The target is a type II toxin-antitoxin system toxin of the RelE/ParE family, from Bacillota; the sequence may cover one domain of it. Toxins of this kind are normally held in check by a partner antitoxin. The binder is a nanobody of 120 residues, and both chains are numbered sequentially from their first residue.

Every structure and every outcome below was computed, not measured, so real experiments might show different binding effects.

Target sequence: MKFQIELTERADRDLRNIFLYIALDLGSSKNAEKQVNRLWTAIHSLNELPERYRRYEKEPWYSRGIRIFPIDNYVALYIPYTEEQIVRIVMIMYSGRDISEQLNMV

Starting binder sequence: QVQLVETGGGLVQAGGSLRLSCAASGNIFSNYDMGWFRQAPGKQRELVAAIIIEEPPAYADSVKGRFTISRDNTKGSVYLQMNSLKPEDTAVYYCAALGFAGWKGIKFYWGRGTQVTVSS

A model of the two together, with the target as the first chain:
Amino acid sequence: MKFQIELTERADRDLRNIFLYIALDLGSSKNAEKQVNRLWTAIHSLNELPERYRRYEKEPWYSRGIRIFPIDNYVALYIPYTEEQIVRIVMIMYSGRDISEQLNMV
Amino acid sequence: QVQLVETGGGLVQAGGSLRLSCAASGNIFSNYDMGWFRQAPGKQRELVAAIIIEEPPAYADSVKGRFTISRDNTKGSVYLQMNSLKPEDTAVYYCAALGFAGWKGIKFYWGRGTQVTVSS
Repeated sequence: MKFQIELTERADRDLRNIFLYIALDLGSSKNAEKQVNRLWTAIHSLNELPERYRRYEKEPWYSRGIRIFPIDNYVALYIPYTEEQIVRIVMIMYSGRDISEQLNMV
Repeated sequence: QVQLVETGGGLVQAGGSLRLSCAASGNIFSNYDMGWFRQAPGKQRELVAAIIIEEPPAYADSVKGRFTISRDNTKGSVYLQMNSLKPEDTAVYYCAALGFAGWKGIKFYWGRGTQVTVSS
């Protein structure tokens, strides 16, 4: 059974900003493209068994169903909607960031 | 179907200026982030400047303060004003459209490139 992957406007912007950071600040367009493609591929793998990663334990995000998917040095925050068979990618951030703080900005 | 056509390259002396133009085809211009890349002989292609939907322009450190990217959504055009040019700016410059359309896939579209040569 396959779920549809849906990126929020924030998650879409996050991918663009990750590309720009690597391409401009680290000076490697090749590595930027590779990292973004790897992130894209990984988040789309959530089309199967999307409940396999742990839920974020702080409220109100736990009740909202936020889950944490580690990918390289990043985490993708997402919500599976099992009845609708949709996985919503809420944001993608460097793994060193405070998840609660970032979610409060949304 | 995105087509990108660069113009404005050429030979210029160090300290001079050039303005590159990039015409993007179709009605999809507003859905794409736009950027200028360059590739010098023997080096990999690198991002020089980008203009992101809803964000300020971004620049590589090597060109910050000297280059300015801009876009004209009415004409579907992106520009790179290059001032205080140095020999190390010599490269083929490519216009690019960066299609991060989340639910449709990630696509990068490239122009044919325009040669910029900066003589000492």

The site is a helical surface of mixed character. Leu15, Phe19, Leu20, Leu24, Val36 and Trp40 offer nonpolar and aromatic surface. Arg13 and Arg16 carry positive charge, Asp12, Asp25 and Glu33 carry negative charge, and Asn17 and Asn37 are polar but neutral.

In the starting model, binder Asp33 in CDR1 formed a salt bridge with target Arg16. Ile52 in CDR2 sat against Leu20, and framework Leu47 covered Ala23 and Leu24. From CDR3, Phe100 lay on Leu15 and Arg16, Ile106 on Val36, and Phe108 on Phe19 and Glu33. Each variant below was built on the parent, meaning the best design up to that point.

## Variant 1: positions 52, 59, 102 and 108

Introducing Ile52→Leu, Tyr59→Asn, Gly102→Glu and Phe108→Asn together into the binder was predicted to keep its affinity for the target about the same. The starting design remained the parent. In CDR2, Leu52 rested on target Leu20 just as Ile52 had, and residue 59 stayed at the fringe of Leu24. In CDR3, Glu102 lost a slight contact with Trp40 and His44, while Asn108 gave up the contact Phe108 had made with Phe19 and Glu33. Binder Ile106 picked up Phe19 instead, which may have offset part of that loss. The four mutations cannot be judged separately.

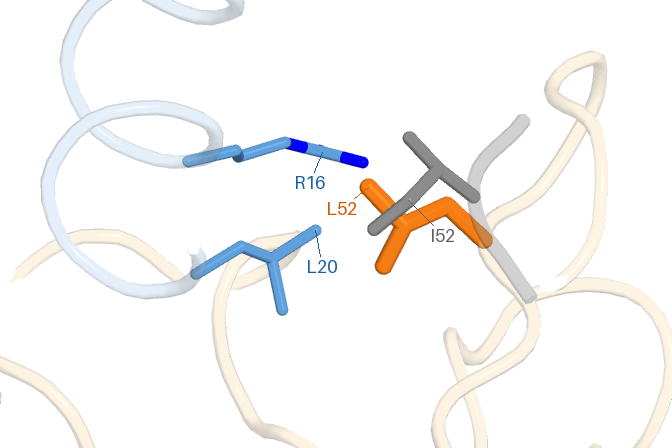
Close-up of Ile52→Leu near target Arg16 and Leu20, with the old side chain in gray, the new one in orange and the target in blue. These views use one predicted model apiece and draw its polar contacts as dashes; the discussion ignores those that don't recur across predictions.

## Variant 2: position 33

Asp33→Thr appeared, in the model, to impair binding to the target, and the parent was kept. Asp33 sits in CDR1, where its negative charge had paired with the positive charge of target Arg16. Thr33 only grazed that arginine. Threonine is neutral, so the likely cost was the lost salt bridge. As the only mutation, it can be held responsible for the predicted drop in this parent.

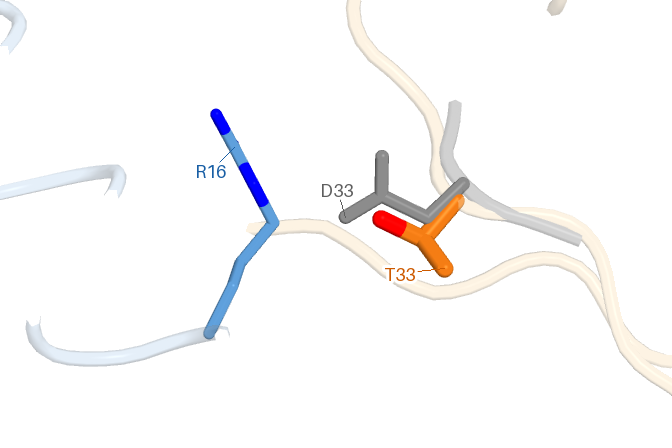
Close-up of Asp33→Thr beside target Arg16.

## Variant 3: positions 30 and 106

Predicted binding strength for the Ser30→Thr and Ile106→Leu variant seemed higher than for the parent, and this design became the new parent. Residue 30, in CDR1, had no lasting contact with the target before or after. Residue 106, in CDR3, changed more: Ile106 had touched Val36 alone, whereas Leu106 reached Phe19, Glu33 and Val36, and its backbone hydrogen-bonded to Asn37. Binder Phe100 also shifted from Arg16 towards Val36. Leucine and isoleucine are equally nonpolar and alike in size, so the different branching of the side chain may have mattered. The contacts point to residue 106, but the pair was not tested apart.

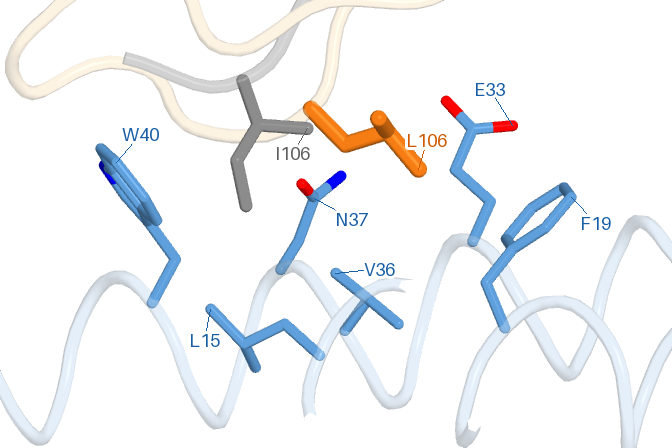
Close-up of Ile106→Leu among target Leu15, Phe19, Glu33, Val36, Asn37 and Trp40.

## Variant 4: positions 102 and 106

Gly102→Met with Leu106→Thr likely left complex formation unaffected, according to the prediction, and the parent stayed in place. Both residues are in CDR3. Gly102 had made a backbone hydrogen bond to target Trp40; Met102 lost it and came only marginally near Asp12. Thr106 gave up Phe19, Glu33 and Val36, but hydrogen-bonded to Asn37 and lay against Asn37 and Trp40. Threonine is small and partly polar, so it probably exchanged nonpolar contact for a polar one. Leu98 also lost its contact with Phe19, while Phe100 regained Arg16 and lost Trp40.

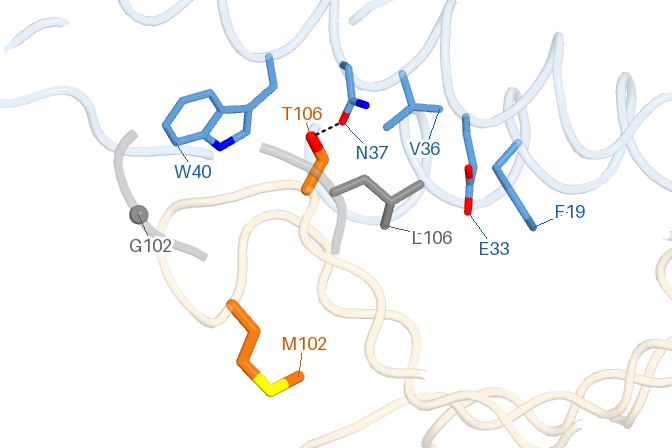
Close-up of Leu106→Thr and Gly102→Met with target Phe19, Glu33, Val36, Asn37 and Trp40.

## Variant 5: positions 55 and 108

Against the parent, Glu55→Leu with Phe108→Met was predicted to leave the binder essentially unchanged in strength, so it was not carried forward. Residue 55, in CDR2, kept its contact with target Arg13 even though leucine has no charge to offer the arginine. In CDR3, Met108 held only a marginal contact with Glu33, and the Phe19 contact was gone. Ala58 gained contact with Leu20, which may have helped balance the account. On the other side, binder Glu54 came close to target Glu9, which has the same charge.

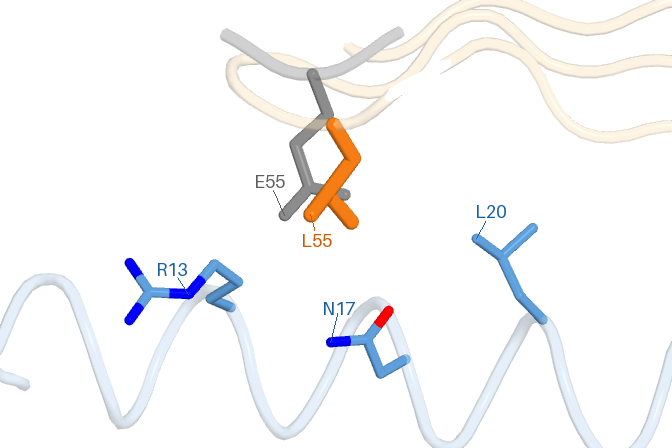
Close-up of Glu55→Leu with target Arg13, Asn17 and Leu20.

## Variant 6: position 108

Introducing Phe108→Glu into the binder was predicted to lower its affinity for the target, and the parent was retained. Phe108, near the end of CDR3, had rested on Phe19 and Glu33. Glu108 kept no steady contact with either. Leu106 lost Val36 as well, although Phe100 regained Arg16. Placing a charged group where a nonpolar ring had been was probably unfavorable, whereas the neutral Asn and Met had been tolerated here alongside other mutations.

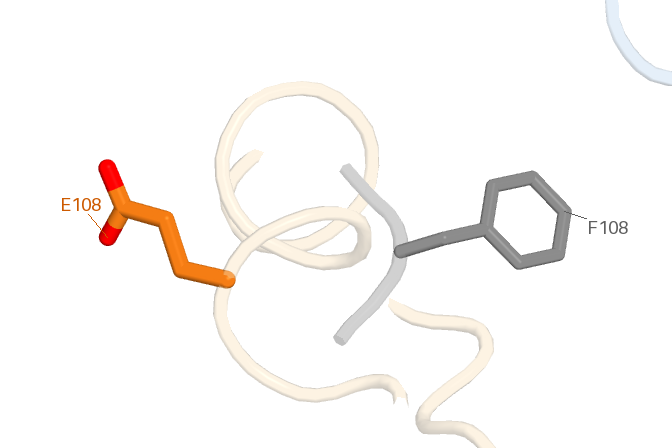
Close-up of Phe108→Glu, with the old binder laid onto the new pose and no target residue close enough to be drawn.

## Variant 7: positions 100 and 106

Phe100→Tyr with Leu106→Met appeared, by prediction, to impair binding to the target, and the parent was unchanged. These two CDR3 residues cover neighboring parts of the site. Phe100 had lain on Leu15, Val36 and Trp40; Tyr100 kept only Trp40. Met106 held Val36 and gained Trp40, but lost Phe19, Glu33 and the backbone hydrogen bond to Asn37. Tyrosine's added hydroxyl makes it more polar than phenylalanine, perhaps a poorer match for Leu15 and Val36. The share of each mutation remains unknown.

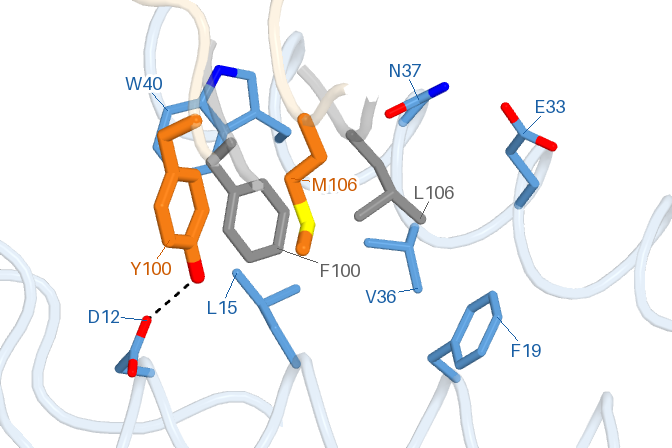
Close-up of Leu106→Met and Phe100→Tyr with target Asp12, Leu15, Phe19, Glu33, Val36, Asn37 and Trp40.

## Variant 8: positions 100 and 106

Predicted binding strength for the Phe100→Val and Leu106→Phe variant seemed lower than for the parent, which was kept. Val100 made no steady contact, so Leu15, Val36 and Trp40 all lost their partner at that position. Phe106 settled on Trp40 and left Phe19, Glu33, Val36 and the backbone hydrogen bond to Asn37 behind. Framework Phe37 did gain Phe19. Valine is much smaller than phenylalanine and has no ring, so it probably covered too little of the surface. Once more, the two mutations were not separated.

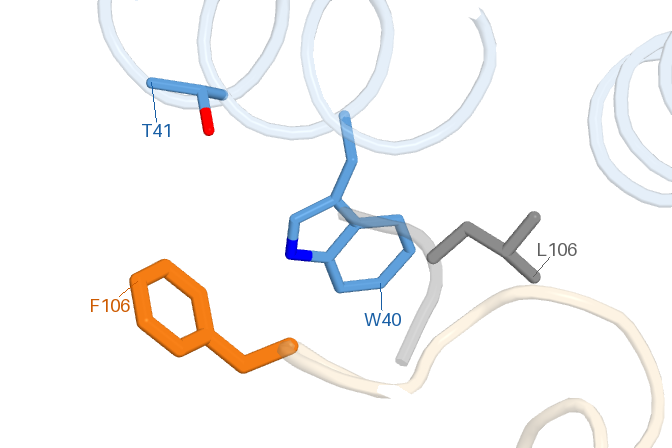
Close-up of Leu106→Phe near target Trp40 and Thr41, with the old binder laid onto the new pose.

## Variant 9: positions 33, 55, 98 and 106

Asp33→Phe, Glu55→Leu, Leu98→Val and Leu106→Val together likely disfavored complex formation strongly, in the model's estimate, and the parent was kept. In that parent, Asp33 formed a salt bridge with Arg16, Glu55 touched Arg13, Leu98 lay on Phe19, and Leu106 held Phe19, Glu33, Val36 and Asn37. The new complex was not placed reliably enough to read its contacts. Losing the negative charge opposite Arg16 may have contributed, but the model cannot show which mutation did the damage.

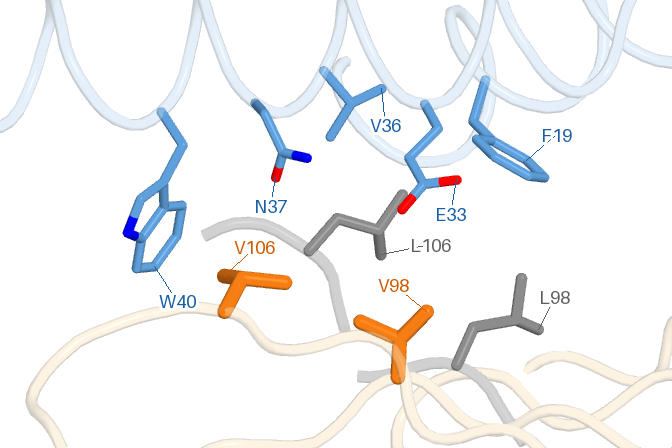
Close-up of Leu106→Val and Leu98→Val with target Phe19, Glu33, Val36, Asn37 and Trp40.

## Variant 10: positions 33, 53, 102 and 104

Against the parent, Asp33→Thr, Ile53→Pro, Gly102→Gln and Lys104→Arg together were predicted to leave a better binder, which became the new parent. Thr33 replaced the salt bridge to Arg16 with a hydrogen bond to the same residue. Pro53, in CDR2, lost a marginal contact with Arg16. In CDR3, Gln102 gave up the backbone hydrogen bond to Trp40, and both Gln102 and Arg104 stayed only lightly in touch with that tryptophan.

The gains lay elsewhere: Glu55 formed a salt bridge with Arg13, Ala50 met Leu20, and the backbone of Leu98 hydrogen-bonded to Arg16. The new pairing of opposite charges at Glu55 and Arg13 may have helped. Asp33→Thr alone had been predicted to weaken an earlier parent, so it cannot be credited here.

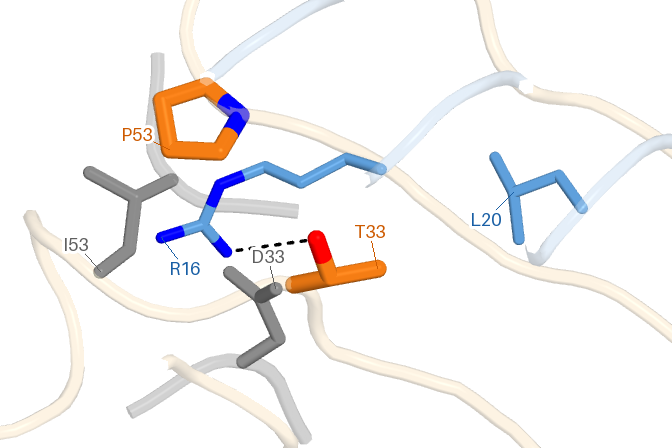
Close-up of Asp33→Thr and Ile53→Pro with target Arg16 and Leu20.

## Variant 11: position 58

Introducing Ala58→Arg into the binder was predicted to raise its affinity for the target, and the mutation was carried forward in a new parent. Ala58, in CDR2, had been only at the edge of Leu20 and Leu24. Arg58 lay firmly against Leu20 and formed a salt bridge with Asp25. A positive side chain facing a negative one is the probable reason. Since nothing else was changed, the predicted gain belongs to this mutation.

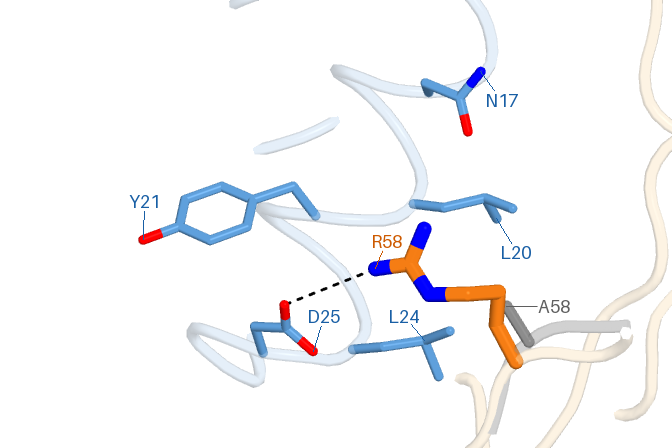
Close-up of Ala58→Arg with target Asn17, Leu20, Tyr21, Leu24 and Asp25.

## Variant 12: positions 100 and 105

Phe100→Tyr with Gly105→Lys appeared, in the prediction, to impair binding to the target severely, and the parent stood. Phe100 had by now covered Leu15, Arg16, Val36 and Trp40. Tyr100 kept Trp40 and added a hydrogen bond to Asp12, but lost the other three. Lys105 moved onto Trp40, the backbone of Arg104 hydrogen-bonded to the same residue, and Leu106 lost Glu33. The new polar contact probably did not make up for the nonpolar surface given up. How much each mutation contributed is unresolved.

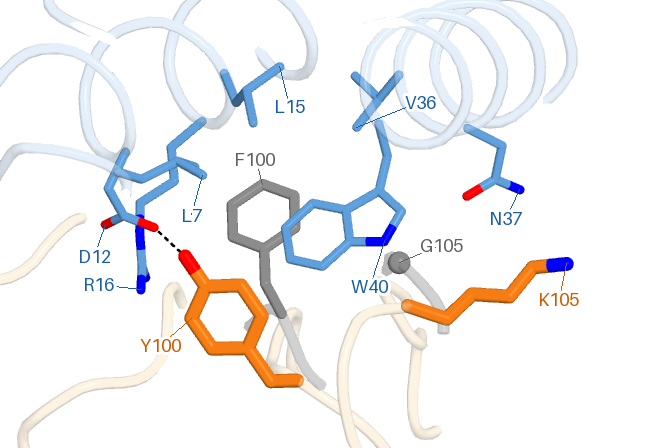
Close-up of Phe100→Tyr and Gly105→Lys with target Leu7, Asp12, Leu15, Arg16, Val36, Asn37 and Trp40.

## Variant 13: positions 98 and 101

Predicted binding strength for the Leu98→Ile and Ala101→Glu variant seemed higher than for the parent, and both CDR3 mutations were carried forward. Ile98 still rested on Phe19, as expected of another nonpolar side chain, but the backbone hydrogen bond from residue 98 to Arg16 was gone. Glu101, like Ala101, only skimmed Trp40. These contacts do not explain the predicted gain, nor do they show which mutation was behind it.

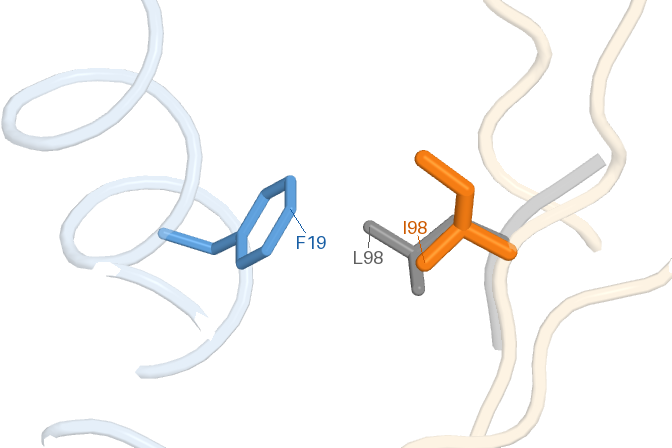
Close-up of Leu98→Ile beside target Phe19.

## Variant 14: positions 52, 58, 100 and 102

Ile52→Leu, Arg58→Gly, Phe100→Arg and Gln102→Asn together likely disfavored complex formation by a wide margin, as modelled, so the parent was kept. In CDR2, Leu52 lost Asn17, and Gly58 lost the salt bridge with Asp25, the hydrogen bond to Asn17 and the contact with Leu20. In CDR3, Arg100 formed a salt bridge with Asp12 and stayed on Trp40, but left Leu15, Arg16 and Val36. Asn102 preserved the backbone hydrogen bond to Trp40. Glycine has no charged side chain to meet Asp25, which probably accounts for part of the loss.

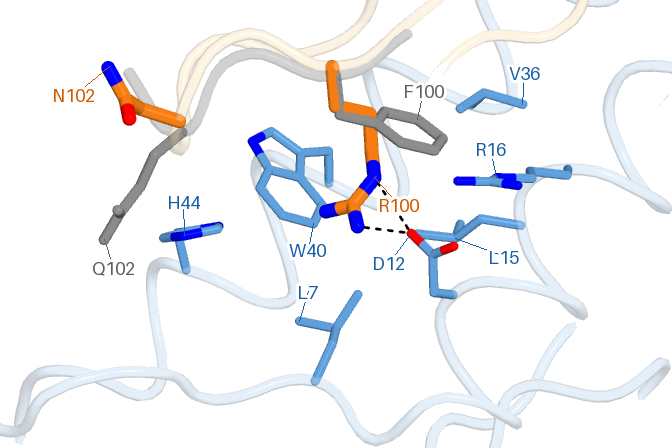
Close-up of Phe100→Arg and Gln102→Asn with target Leu7, Asp12, Leu15, Arg16, Val36, Trp40 and His44.

## Variant 15: position 106

Against the parent, Leu106→Pro was predicted to leave a much poorer binder, and it was dropped. Pro106 stayed on Val36 and also touched Asn37 and Trp40, but Phe19, Glu33 and the backbone hydrogen bond to Asn37 were lost. Other contacts weakened too: Ile52 left Asn17, Phe100 left Trp40, and Gln102 lost its backbone hydrogen bond to Trp40. Proline has no backbone N–H to give, a plausible part of the problem. This was a single mutation, so the predicted harm is its own.

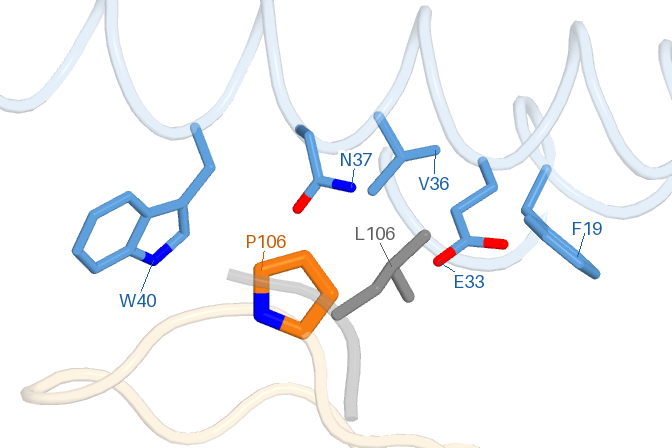
Close-up of Leu106→Pro with target Phe19, Glu33, Val36, Asn37 and Trp40.

## Variant 16: position 106

Introducing Leu106→Asn into the binder was predicted to lower its affinity for the target sharply, and the parent was unchanged. Asn106 touched only Asn37, without the earlier backbone hydrogen bond, and abandoned Phe19, Glu33 and Val36. Glu55 also lost its hydrogen bond to Asn17, although the backbone of Pro53 gained one to Arg13. Asparagine is polar and probably a poor substitute for leucine beside Phe19 and Val36. Here too, the mutation stood alone.

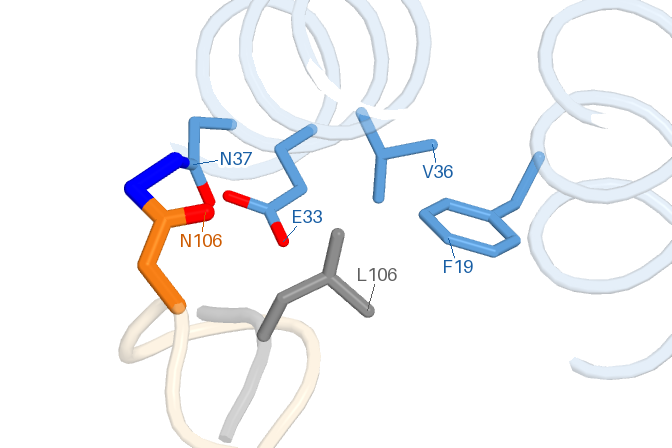
Close-up of Leu106→Asn with target Phe19, Glu33, Val36 and Asn37.

## Variant 17: positions 100 and 106

Phe100→Leu with Leu106→Phe appeared, computationally, to impair binding to the target by a large amount, and the parent was retained. Leu100 kept Leu15 and Trp40 but lost Arg16 and Val36. Phe106 kept Phe19 and Val36 but lost Glu33 and the backbone hydrogen bond to Asn37. Both positions stayed nonpolar, so polarity was not the issue; the changes in size and shape may have been. The pair leaves open which residue mattered more.

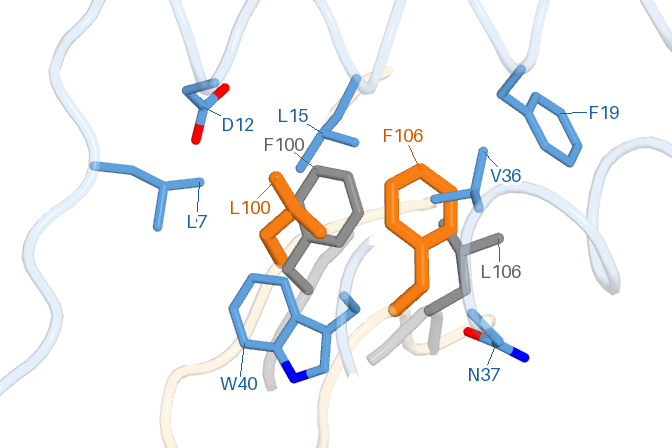
Close-up of Phe100→Leu and Leu106→Phe with target Leu7, Asp12, Leu15, Phe19, Val36, Asn37 and Trp40.

## Variant 18: positions 105 and 108

Predicted binding strength for the Gly105→Asp and Phe108→Arg variant seemed far lower than for the parent, which was kept. Neither new side chain held a steady contact. Arg108 left Phe19 and Glu33, even though its charge is opposite to that of Glu33. Leu106 lost Val36, Ile52 lost Asn17, and the backbone hydrogen bond from Gln102 to Trp40 disappeared. Adding charge to a largely nonpolar part of the interface was probably unfavorable, but the two mutations cannot be told apart.

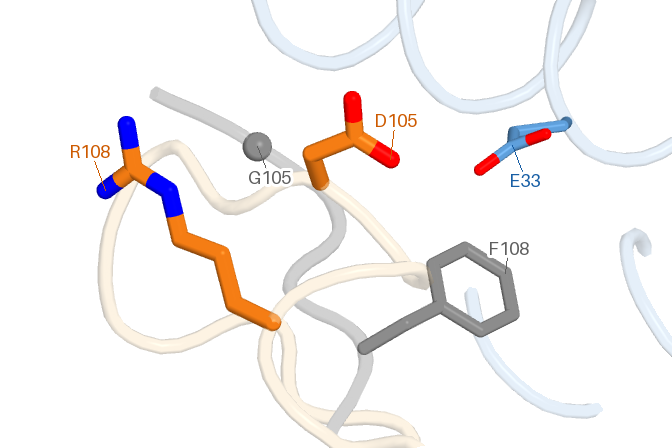
Close-up of Phe108→Arg and Gly105→Asp near target Glu33, with the old binder laid onto the new pose.

## Variant 19: positions 105 and 106

Gly105→Ile with Leu106→Gly likely disfavored complex formation strongly, on the model's reckoning, and it was not adopted. Ile105 gained Trp40, but Gly106 was left with a faint contact to Asn37 in place of Phe19, Glu33, Val36 and the backbone hydrogen bond. Thr33 lost its hydrogen bond to Arg16, and Phe100 lost Trp40. Glycine has no side chain with which to cover nonpolar surface, a likely part of the loss.

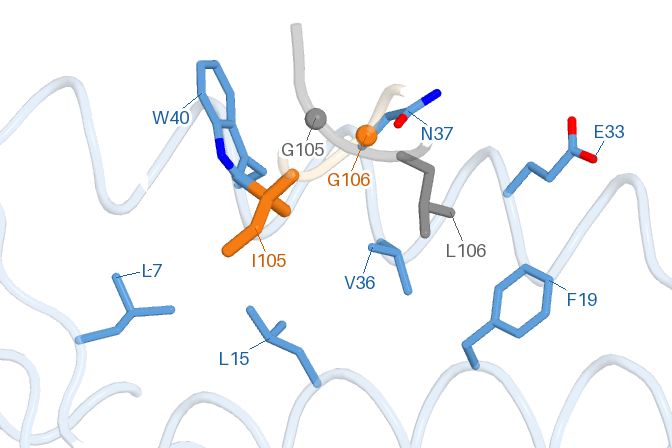
Close-up of Leu106→Gly and Gly105→Ile with target Leu7, Leu15, Phe19, Glu33, Val36, Asn37 and Trp40.

## The final design

The parent set by variant 13 was the best design overall, and it was predicted to bind far more strongly than the starting one. It carried Ser30→Thr, Asp33→Thr, Ile53→Pro, Ala58→Arg, Leu98→Ile, Ala101→Glu, Gly102→Gln, Lys104→Arg and Ile106→Leu.

Final binder sequence: QVQLVETGGGLVQAGGSLRLSCAASGNIFTNYTMGWFRQAPGKQRELVAAIIPEEPPRYADSVKGRFTISRDNTKGSVYLQMNSLKPEDTAVYYCAAIGFEQWRGLKFYWGRGTQVTVSS

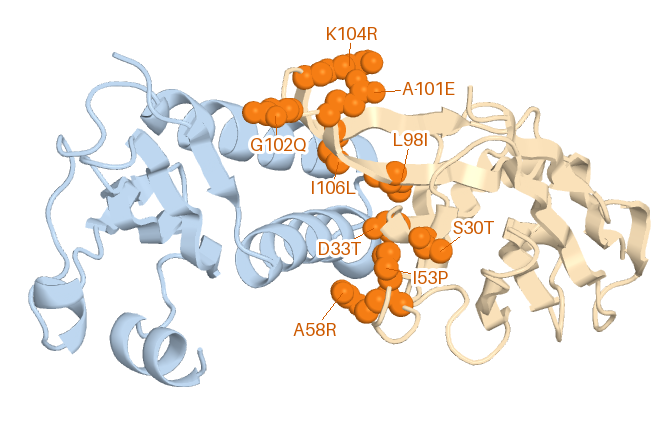
The whole final complex, with the target in pale blue, the binder in pale orange and the side chains that differ from the start shown as orange spheres.

## What this target wants from a binder

The predictions favored a nonpolar CDR3 core flanked by charged and polar contacts from CDR1 and CDR2. Position 106 was the most thoroughly tested. Leucine was preferred there, covering Phe19, Glu33 and Val36 while its backbone met Asn37. Proline and asparagine were each predicted to be far worse on their own. Threonine held level once, but alongside Met102 in an earlier parent.

At position 100, the predictions favored keeping phenylalanine over Leu15, Arg16, Val36 and Trp40. Every replacement lost ground, though always in company, so its own weight is uncertain. Position 108 seemed to want a side chain without charge: glutamate alone was predicted to hurt, while asparagine and methionine were tolerated in combinations. Replacing Gly105 is best treated with caution, since each attempt fared badly alongside another mutation.

In CDR2, the clearest lesson was Arg58 opposite Asp25, a predicted gain from one mutation. Glu55 suited Arg13 by charge, although leucine was once tolerated there together with Met108. A nonpolar residue at position 52 fitted Leu20, with little to choose between isoleucine and leucine on this evidence.

Arg16 wanted a partner from CDR1, but which one depended on the surroundings. Aspartate was predicted to beat threonine in the starting design, yet threonine was part of the best one. The gains that came with changes at positions 30, 53, 98, 101, 102 and 104 were never separated, so those residues are better read as compatible with a strong predicted interface than as proven causes of it.